The target is the large subunit of a bacterial thiosulfate dehydrogenase [quinone]. The site is built mostly from helices, with adjoining loops, and mixes nonpolar side chains with polar and charged ones.

Target sequence: MKFLAPYEGTIFGVMRILIGLLFMQHGLQKVFGLFGGMPPEAPIFVKWVAGLIELVGGAMVAAGFMTRIAAFLCSGLMAAAYFMAHFGEGFFPIENGGELSILYCWIFLLIAAHGAGKFSVDGDGA

The binder is a nanobody of 126 residues, which starts as: QVQLQESGGGLVQAGGSLRLSCAASGGDFTILTMAWFRQAPGKAREFAAGIRWYSGSTDYEDSVKGRFTISRDNAKNTMYLQMNSLKPEDTAVYYCAAKGYDPRYALDIFAIFAYWGKGTQVTVSS

Modelled complex:
Amino acid sequence: MKFLAPYEGTIFGVMRILIGLLFMQHGLQKVFGLFGGMPPEAPIFVKWVAGLIELVGGAMVAAGFMTRIAAFLCSGLMAAAYFMAHFGEGFFPIENGGELSILYCWIFLLIAAHGAGKFSVDGDGA
Amino acid sequence: QVQLQESGGGLVQAGGSLRLSCAASGGDFTILTMAWFRQAPGKAREFAAGIRWYSGSTDYEDSVKGRFTISRDNAKNTMYLQMNSLKPEDTAVYYCAAKGYDPRYALDIFAIFAYWGKGTQVTVSS
């Protein structure tokens, strides 16, 4: 299956953009009340601190601007989300609803380690 | 959309028993946790009992331990609250609430009961 190897850089760049945009949706939800917004009982910290990280951090990752730092911060938020909101619901992620936070955590960590890649403000190789 | 429907409330004498039911229907989401909250007149809504849906692990507020028993029937998507040795201070509106897999809230650092029933009145007379 080597026919994809020449496209690794393009696939990474497109993946980073899409992952950042997907993450931004949660920031838009929290900060601007899109997609039904947050329940009234959601803590102010969740709405503004997490929402701004998701909105600004997601946009930065999507654009490839200060990518490593933004991705590392987003990764940390997803680790916090898993252990604070999901781990106590059960040990196995399939049962505790935390699989998505785990996936985002590791995808962002990979982006932070790899760098911005193609189609980025930082430039490939940054 | 998931809908929660409570039943089984009513008037009972102190020392008596009631059994509340909450049926979950609609939507294609997996239930992770269900819980009963209660709100006495003039007070804030408070957690009473909860159950993790597939493991069966239970949690109780201290004032109801030993008197209330939460259970579930996974096949019917129904949660039950057996309330024994009822006291006048148990008088409240009892709300069914659920956490489920929902992409809008899966990345949040606080577990959110996103789905609520309309409540059922429990009145315990002296």

Residues are numbered sequentially along each chain, not by an antibody scheme. Every structure and binding outcome here is a computer prediction rather than a measurement. Each mutant is made from the current lead, the best design so far, and compared with it.

Q: With K to N at position 99, is binding to the target tightened or loosened?

A: Loosened, by the prediction, so the starting design remains the current lead. K99, in the binder's CDR3 loop, lies against target E89 and forms a salt bridge with it. The mutant cannot be placed reliably on the target, but a short, neutral asparagine would give up that charge pairing.

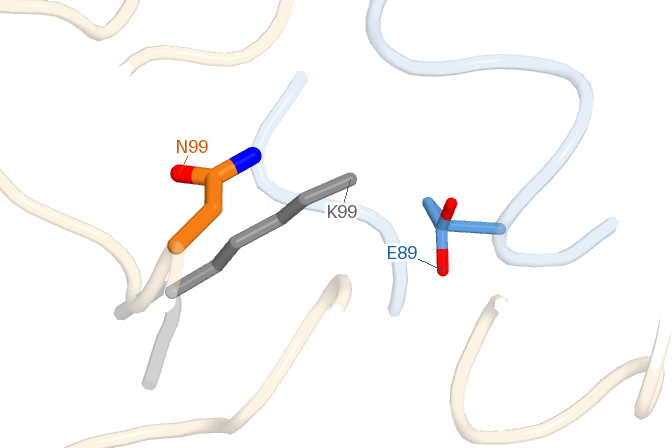
K to N at binder position 99, with the old side chain gray, the new one orange and target E89 blue. Throughout, dashed lines are the polar contacts of just the one model drawn; the text goes by what most predictions agree on, which may be fewer bonds.

Q: Would K to F at position 99, with L to S at position 107, hurt how this binder sticks?

A: Yes, it is predicted to hurt badly, and both edits are dropped. Binder L107, also in CDR3, nestles among target F23, H26, M78, L100, S101 and Y104. Small, polar serine probably leaves that largely nonpolar pocket unfilled, while phenylalanine cannot keep the salt bridge to target E89. The mutant's pose is uncertain, and the blame cannot be divided.

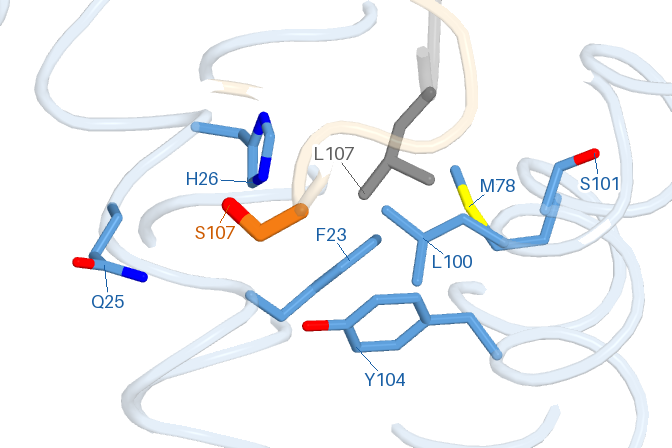
L to S at position 107, overlaid on the earlier pose, among target F23, H26, M78, L100 and Y104.

Q: If a mutant with Y to E at position 54 and L to P at position 107 were built, would it beat the current lead at binding?

A: Probably not; it is predicted to fall short and is set aside. Binder Y54, in CDR2, only grazes target E95, which a glutamate might repel. Proline at 107 could bend CDR3 and fill the leucine's pocket poorly. With no dependable structure for the mutant, either or both could be responsible.

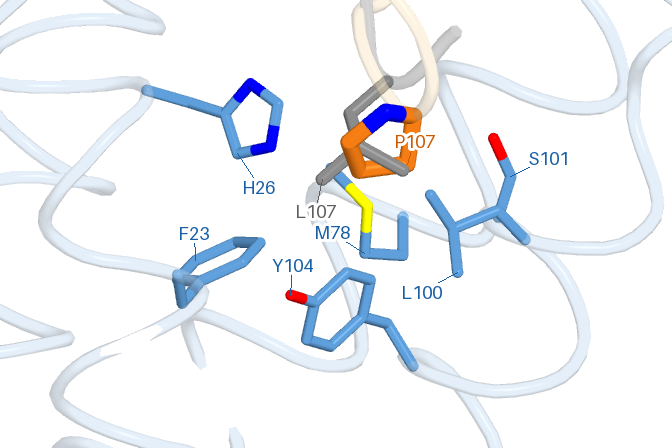
L to P at position 107, among target F23, H26, M78, L100 and Y104.

Q: Does L to H at position 32, with R to N at position 52, disrupt association with the target?

A: No, modelled association is about the same, so the current lead stays. In CDR1, L32 rests on target N96 and G97, whereas histidine rests on E89 and N96. In CDR2, R52 leans on target E89 and hydrogen bonds to the backbone of G88 and E89, whereas asparagine bonds to E89. New contacts elsewhere, including a salt bridge from binder R45 to target E41, bring no net gain.

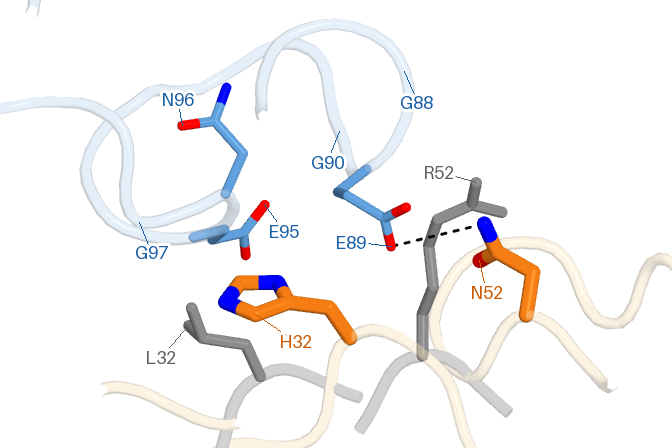
L to H at position 32 and R to N at position 52, near target G88, E89, N96 and G97.

Q: With R to L at position 52 and A to Y at position 106, is binding tightened or loosened?

A: Loosened, as computed, and neither edit is kept. Leucine cannot make the arginine's side-chain hydrogen bonds. Binder A106, in CDR3, bonds through its backbone to target H86, and a bulky tyrosine may obstruct that close approach. No trustworthy pose emerges, and the effects of the two edits are not separated.

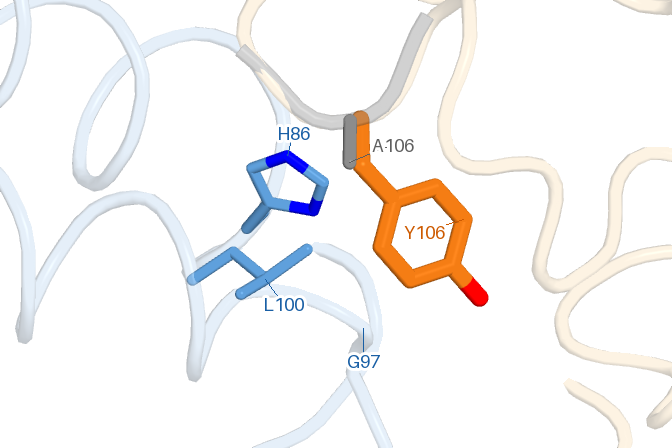
A to Y at position 106, beside target H86, G97 and L100.

Q: Would I to K at position 109 hurt the binder's hold on the target?

A: Yes, it is predicted to hurt, so isoleucine stays. This CDR3 residue sits on a nonpolar helical patch formed by target A80, A81 and M84. The mutant's placement is unclear, but burying a charged lysine there would probably cost favorable interactions with water.

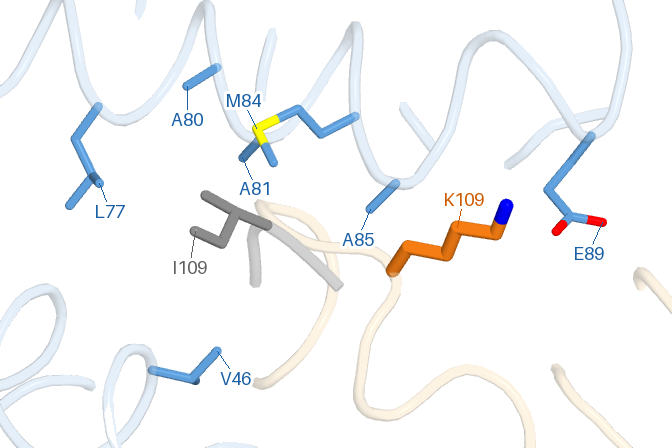
I to K at position 109, overlaid on the earlier pose, near target V46, A80, A81 and M84.

Q: Would a mutant with Y to I at position 54 and F to L at position 110 bind better than the current lead?

A: Probably not; they are predicted to be even, and the edits are left behind. Isoleucine brushes target E95 as lightly as tyrosine does. In CDR3, leucine keeps the phenylalanine's contacts with target P43 and V46 and adds F45, while binder L32 slips off target G97. An aromatic ring seems dispensable at both positions.

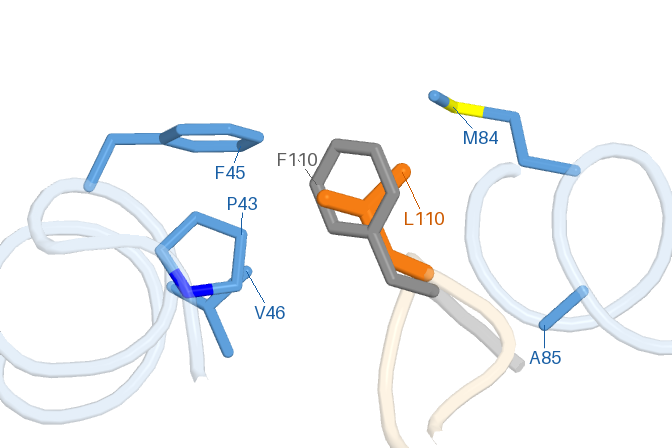
F to L at position 110, near target P43, F45 and V46.

Q: Does I to P at position 109 disrupt the binder's association with the target?

A: No, predicted association is essentially unaffected, and the current lead stands. Proline keeps target A81 and trades A80 and M84 for V46 and A50, while binder L32 loses target G97. Set beside the lysine result, this suggests that nonpolar character matters more here than exact shape.

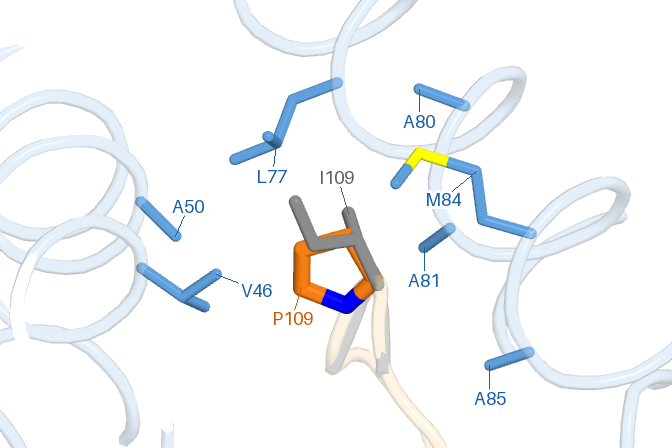
I to P at position 109, near target V46, A50, A80, A81 and M84.

Q: With R to K at position 52 and I to L at position 112, is binding tightened or loosened?

A: Seemingly neither, in the prediction, so these edits are not carried forward. Lysine still touches target E89 and bonds to the G88 backbone, but swaps the E89 backbone bond for a salt bridge. In CDR3, leucine at 112 keeps target P39 and adds A42, and binder A111 meets target A85. Both edits conserve chemistry, which may explain the tie.

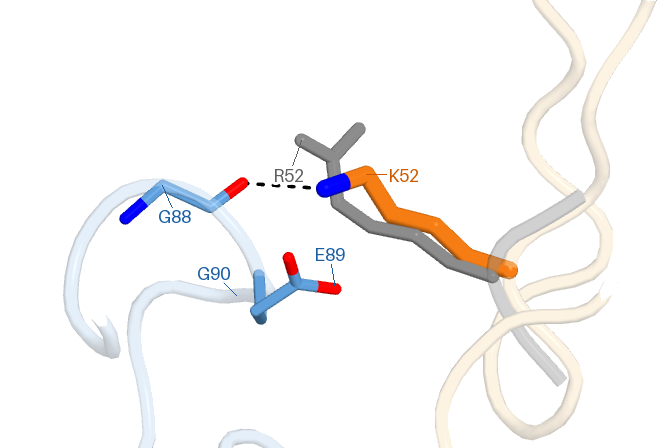
R to K at position 52, beside target G88, E89 and G90.

Q: Would A to K at position 106 hurt how the binder sticks?

A: Yes, weaker binding is expected, and alanine is retained. The mutant has no reliable pose, so the fate of the backbone bond to target H86 is unknown. Lysine and the earlier tyrosine are both much larger than alanine, which suggests limited room, though lysine's charge could also contribute.

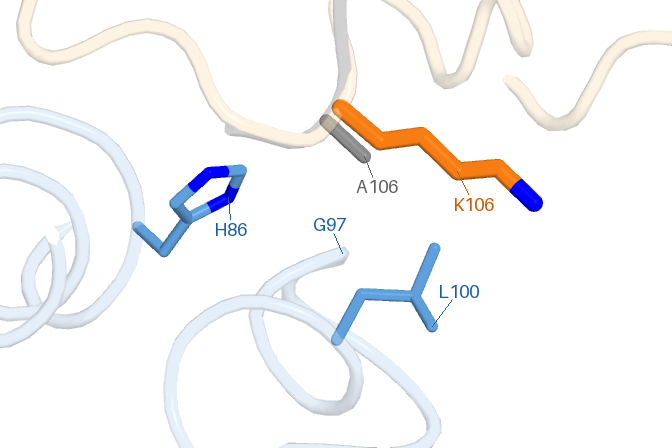
A to K at position 106, beside target H86, G97 and L100.

Q: Assuming a mutant with Y to L at position 101 were built, would it outdo the current lead?

A: Probably not; computed binding is level, and the lead is unchanged. Y101, in CDR3, only skims target G97 and L100. Leucine settles more firmly on G97 as binder L32 loses it, and binder W116 reaches target E41. These shifts appear to be minor or to cancel.

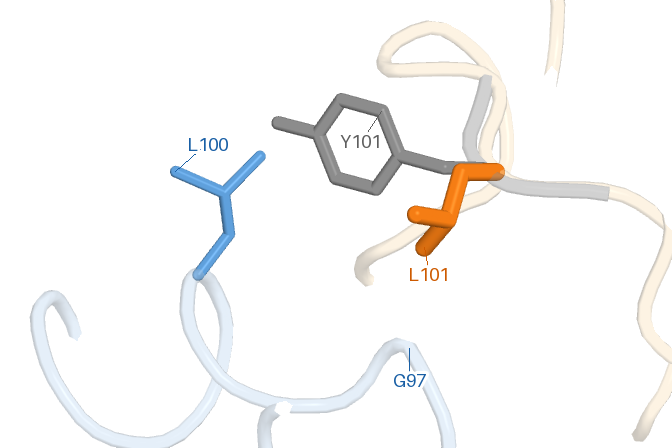
Y to L at position 101, near target G97 and L100.

Q: Does D to E at position 108 disrupt association?

A: No, modelled association hardly changes, and aspartate stays. Either acid at this CDR3 position forms a salt bridge with target K30 and lies near the like charge of target E54, so the balance of attraction and repulsion probably persists. Glutamate also touches target M38, while binder F110 gains target M84 and binder L32 loses target G97.

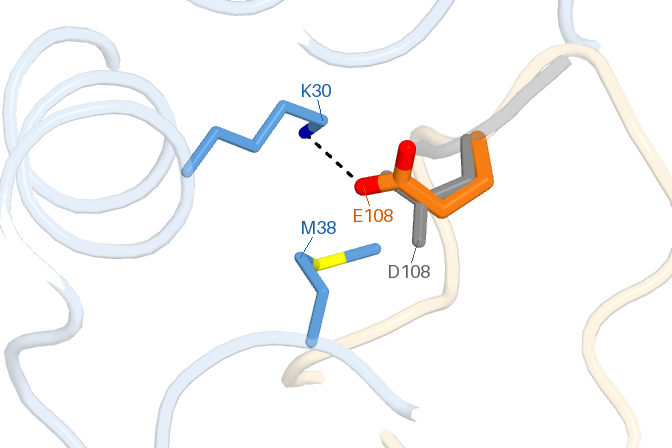
D to E at position 108, beside target K30 and M38.

Q: With R to K at position 104, is binding tightened or loosened?

A: Neither, by the look of the prediction, so the current lead holds. Both side chains at this CDR3 position make only glancing contact with target H26, Q29 and F35, so little seems to depend on the choice. Elsewhere, binder R45 and W116 engage target E41, while binder L32 and R52 lose some packing.

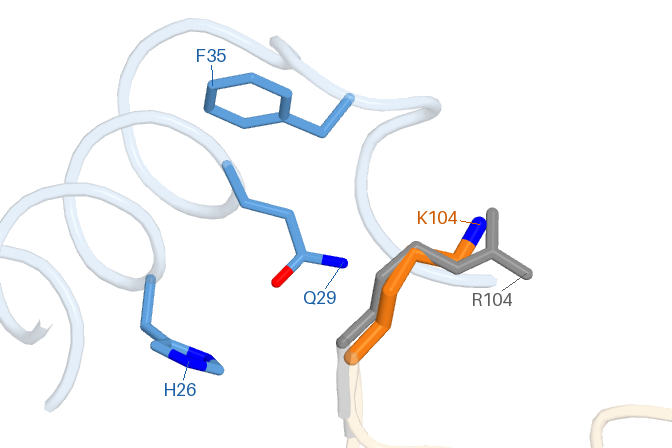
R to K at position 104, near target H26, Q29 and F35.

Q: Would T to S at position 33, with I to F at position 112, hurt how the binder sticks?

A: No, it is predicted to help, and this mutant becomes the current lead. Serine, in CDR1, keeps the threonine's hydrogen bond to target E89, and phenylalanine lies on target P39 just as isoleucine does. Aromatic rings often stack well on proline, but the unchanged partners do not explain the gain, and neither edit can be credited alone.

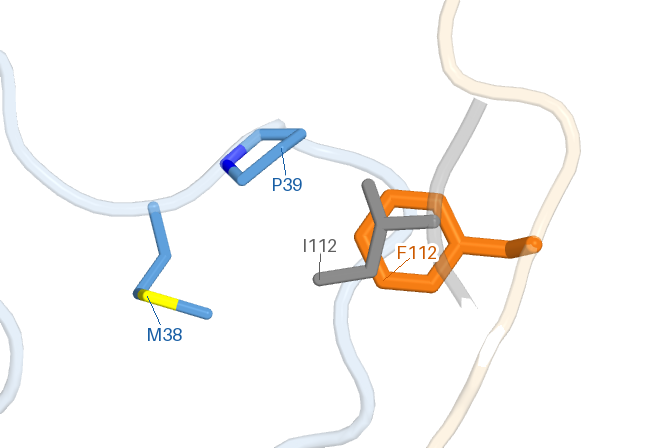
I to F at position 112, beside target M38 and P39.

Q: If a mutant with K to R at position 99 were built, would it beat the current lead?

A: Most likely, yes; predicted binding improves, and the edit is carried forward. Arginine keeps the salt bridge to target E89, presses against that residue and adds a hydrogen bond to the backbone of target A85. Its broad guanidinium group probably lets it serve both partners. Binder F110 also shifts from target F45 to M38 and A42.

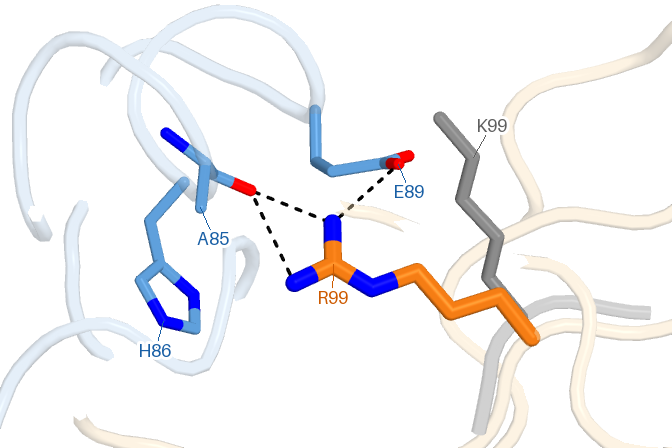
K to R at position 99, near target A85, H86 and E89.

Q: Does I to V at position 109 disrupt association with the target?

A: No, computed association is much the same, and the lead keeps isoleucine. In the current lead, I109 touches target V46, A80, A81 and M84. The smaller valine keeps A80 and A81, loses the others and picks up target F45. Again, the patch appears to accept different nonpolar shapes.

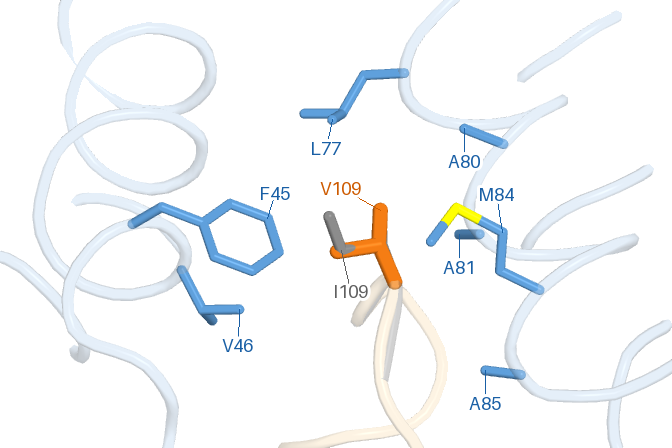
I to V at position 109, near target F45, V46, A80, A81 and M84.

Q: With R to T at position 52, is binding tightened or loosened?

A: Tightened, according to the prediction, making this mutant the current lead. Threonine gives up the arginine's hydrogen bond to the target G88 backbone but stays against E89, and binder S55 gains a hydrogen bond to the target E89 backbone. A compact side chain may let CDR2 settle closer. Size alone may not suffice, since the earlier asparagine and leucine mutants, each with a second edit, bring no gain.

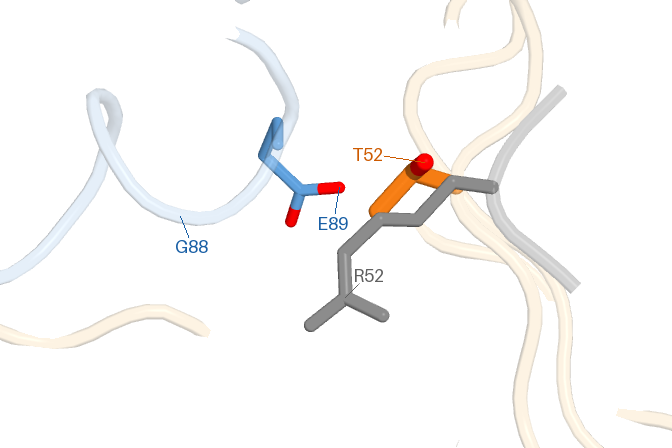
R to T at position 52, beside target G88 and E89.

Q: Would L to F at position 32 hurt the binder's hold on the target?

A: Yes, it is predicted to hurt a great deal, and leucine stays. Phenylalanine keeps target N96 and G97 and adds E95, and binder F112 gains target M38 and A42. However, binder S55 loses its bond to target E89, binder Y101 leaves target G97, and binder F110 leaves target A42. The larger ring may push neighboring loops out of place, so added local contact need not mean a better interface.

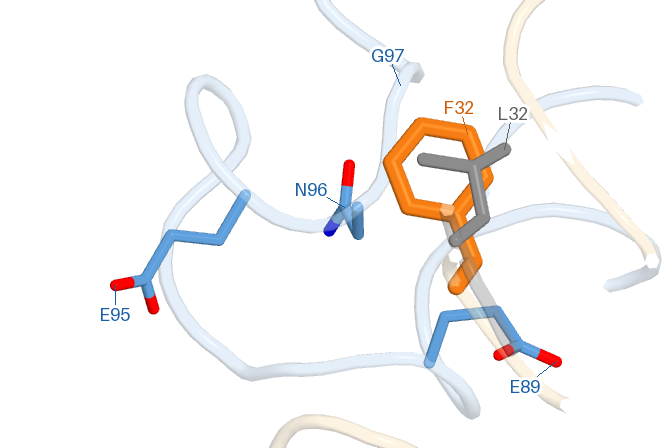
L to F at position 32, near target E89, E95, N96 and G97.

The best design overall carries T to S at position 33, R to T at position 52, K to R at position 99 and I to F at position 112. It is predicted to bind far better than the starting design, and its interface is modelled with confidence.

Final sequence: QVQLQESGGGLVQAGGSLRLSCAASGGDFTILSMAWFRQAPGKAREFAAGITWYSGSTDYEDSVKGRFTISRDNAKNTMYLQMNSLKPEDTAVYYCAARGYDPRYALDIFAFFAYWGKGTQVTVSS

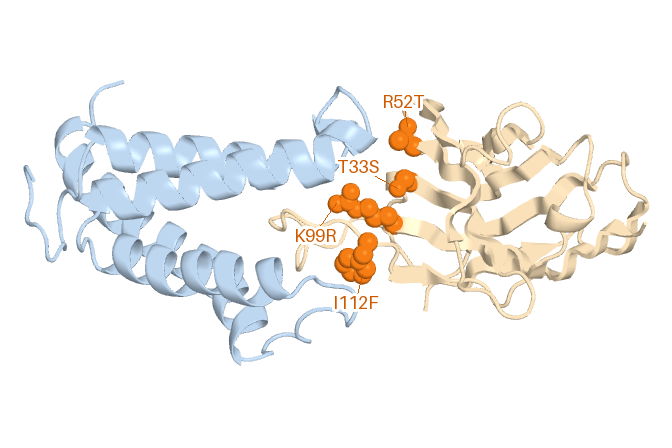
The whole final complex, with the target pale blue, the binder pale orange and the side chains that differ from the start as orange spheres.

For this target, the predictions favor a binder whose CDR3 covers the nonpolar surfaces. That means leucine at 107 in the pocket around target F23, M78 and L100, and a nonpolar residue at 109, where isoleucine, valine and proline all serve. Phenylalanine or leucine suits position 110. Phenylalanine at 112, on target P39, is favored together with serine at 33. A small residue is preferred at 106, where the backbone bonds to target H86, and either acid at 108 pairs with target K30.

The polar side of the interface centers on target E89. Here the predictions favor arginine at binder position 99 for the salt bridge, threonine at 52, and serines at 33 and 55 for hydrogen bonds. Binder positions 54, 101 and 104 accept some substitutions with little effect.

The predictions argue against removing the positive charge at 99, putting lysine at 106 or 109, and enlarging leucine to phenylalanine at 32. Serine or proline at 107 and tyrosine at 106 also look unfavorable, though each is seen only alongside another edit.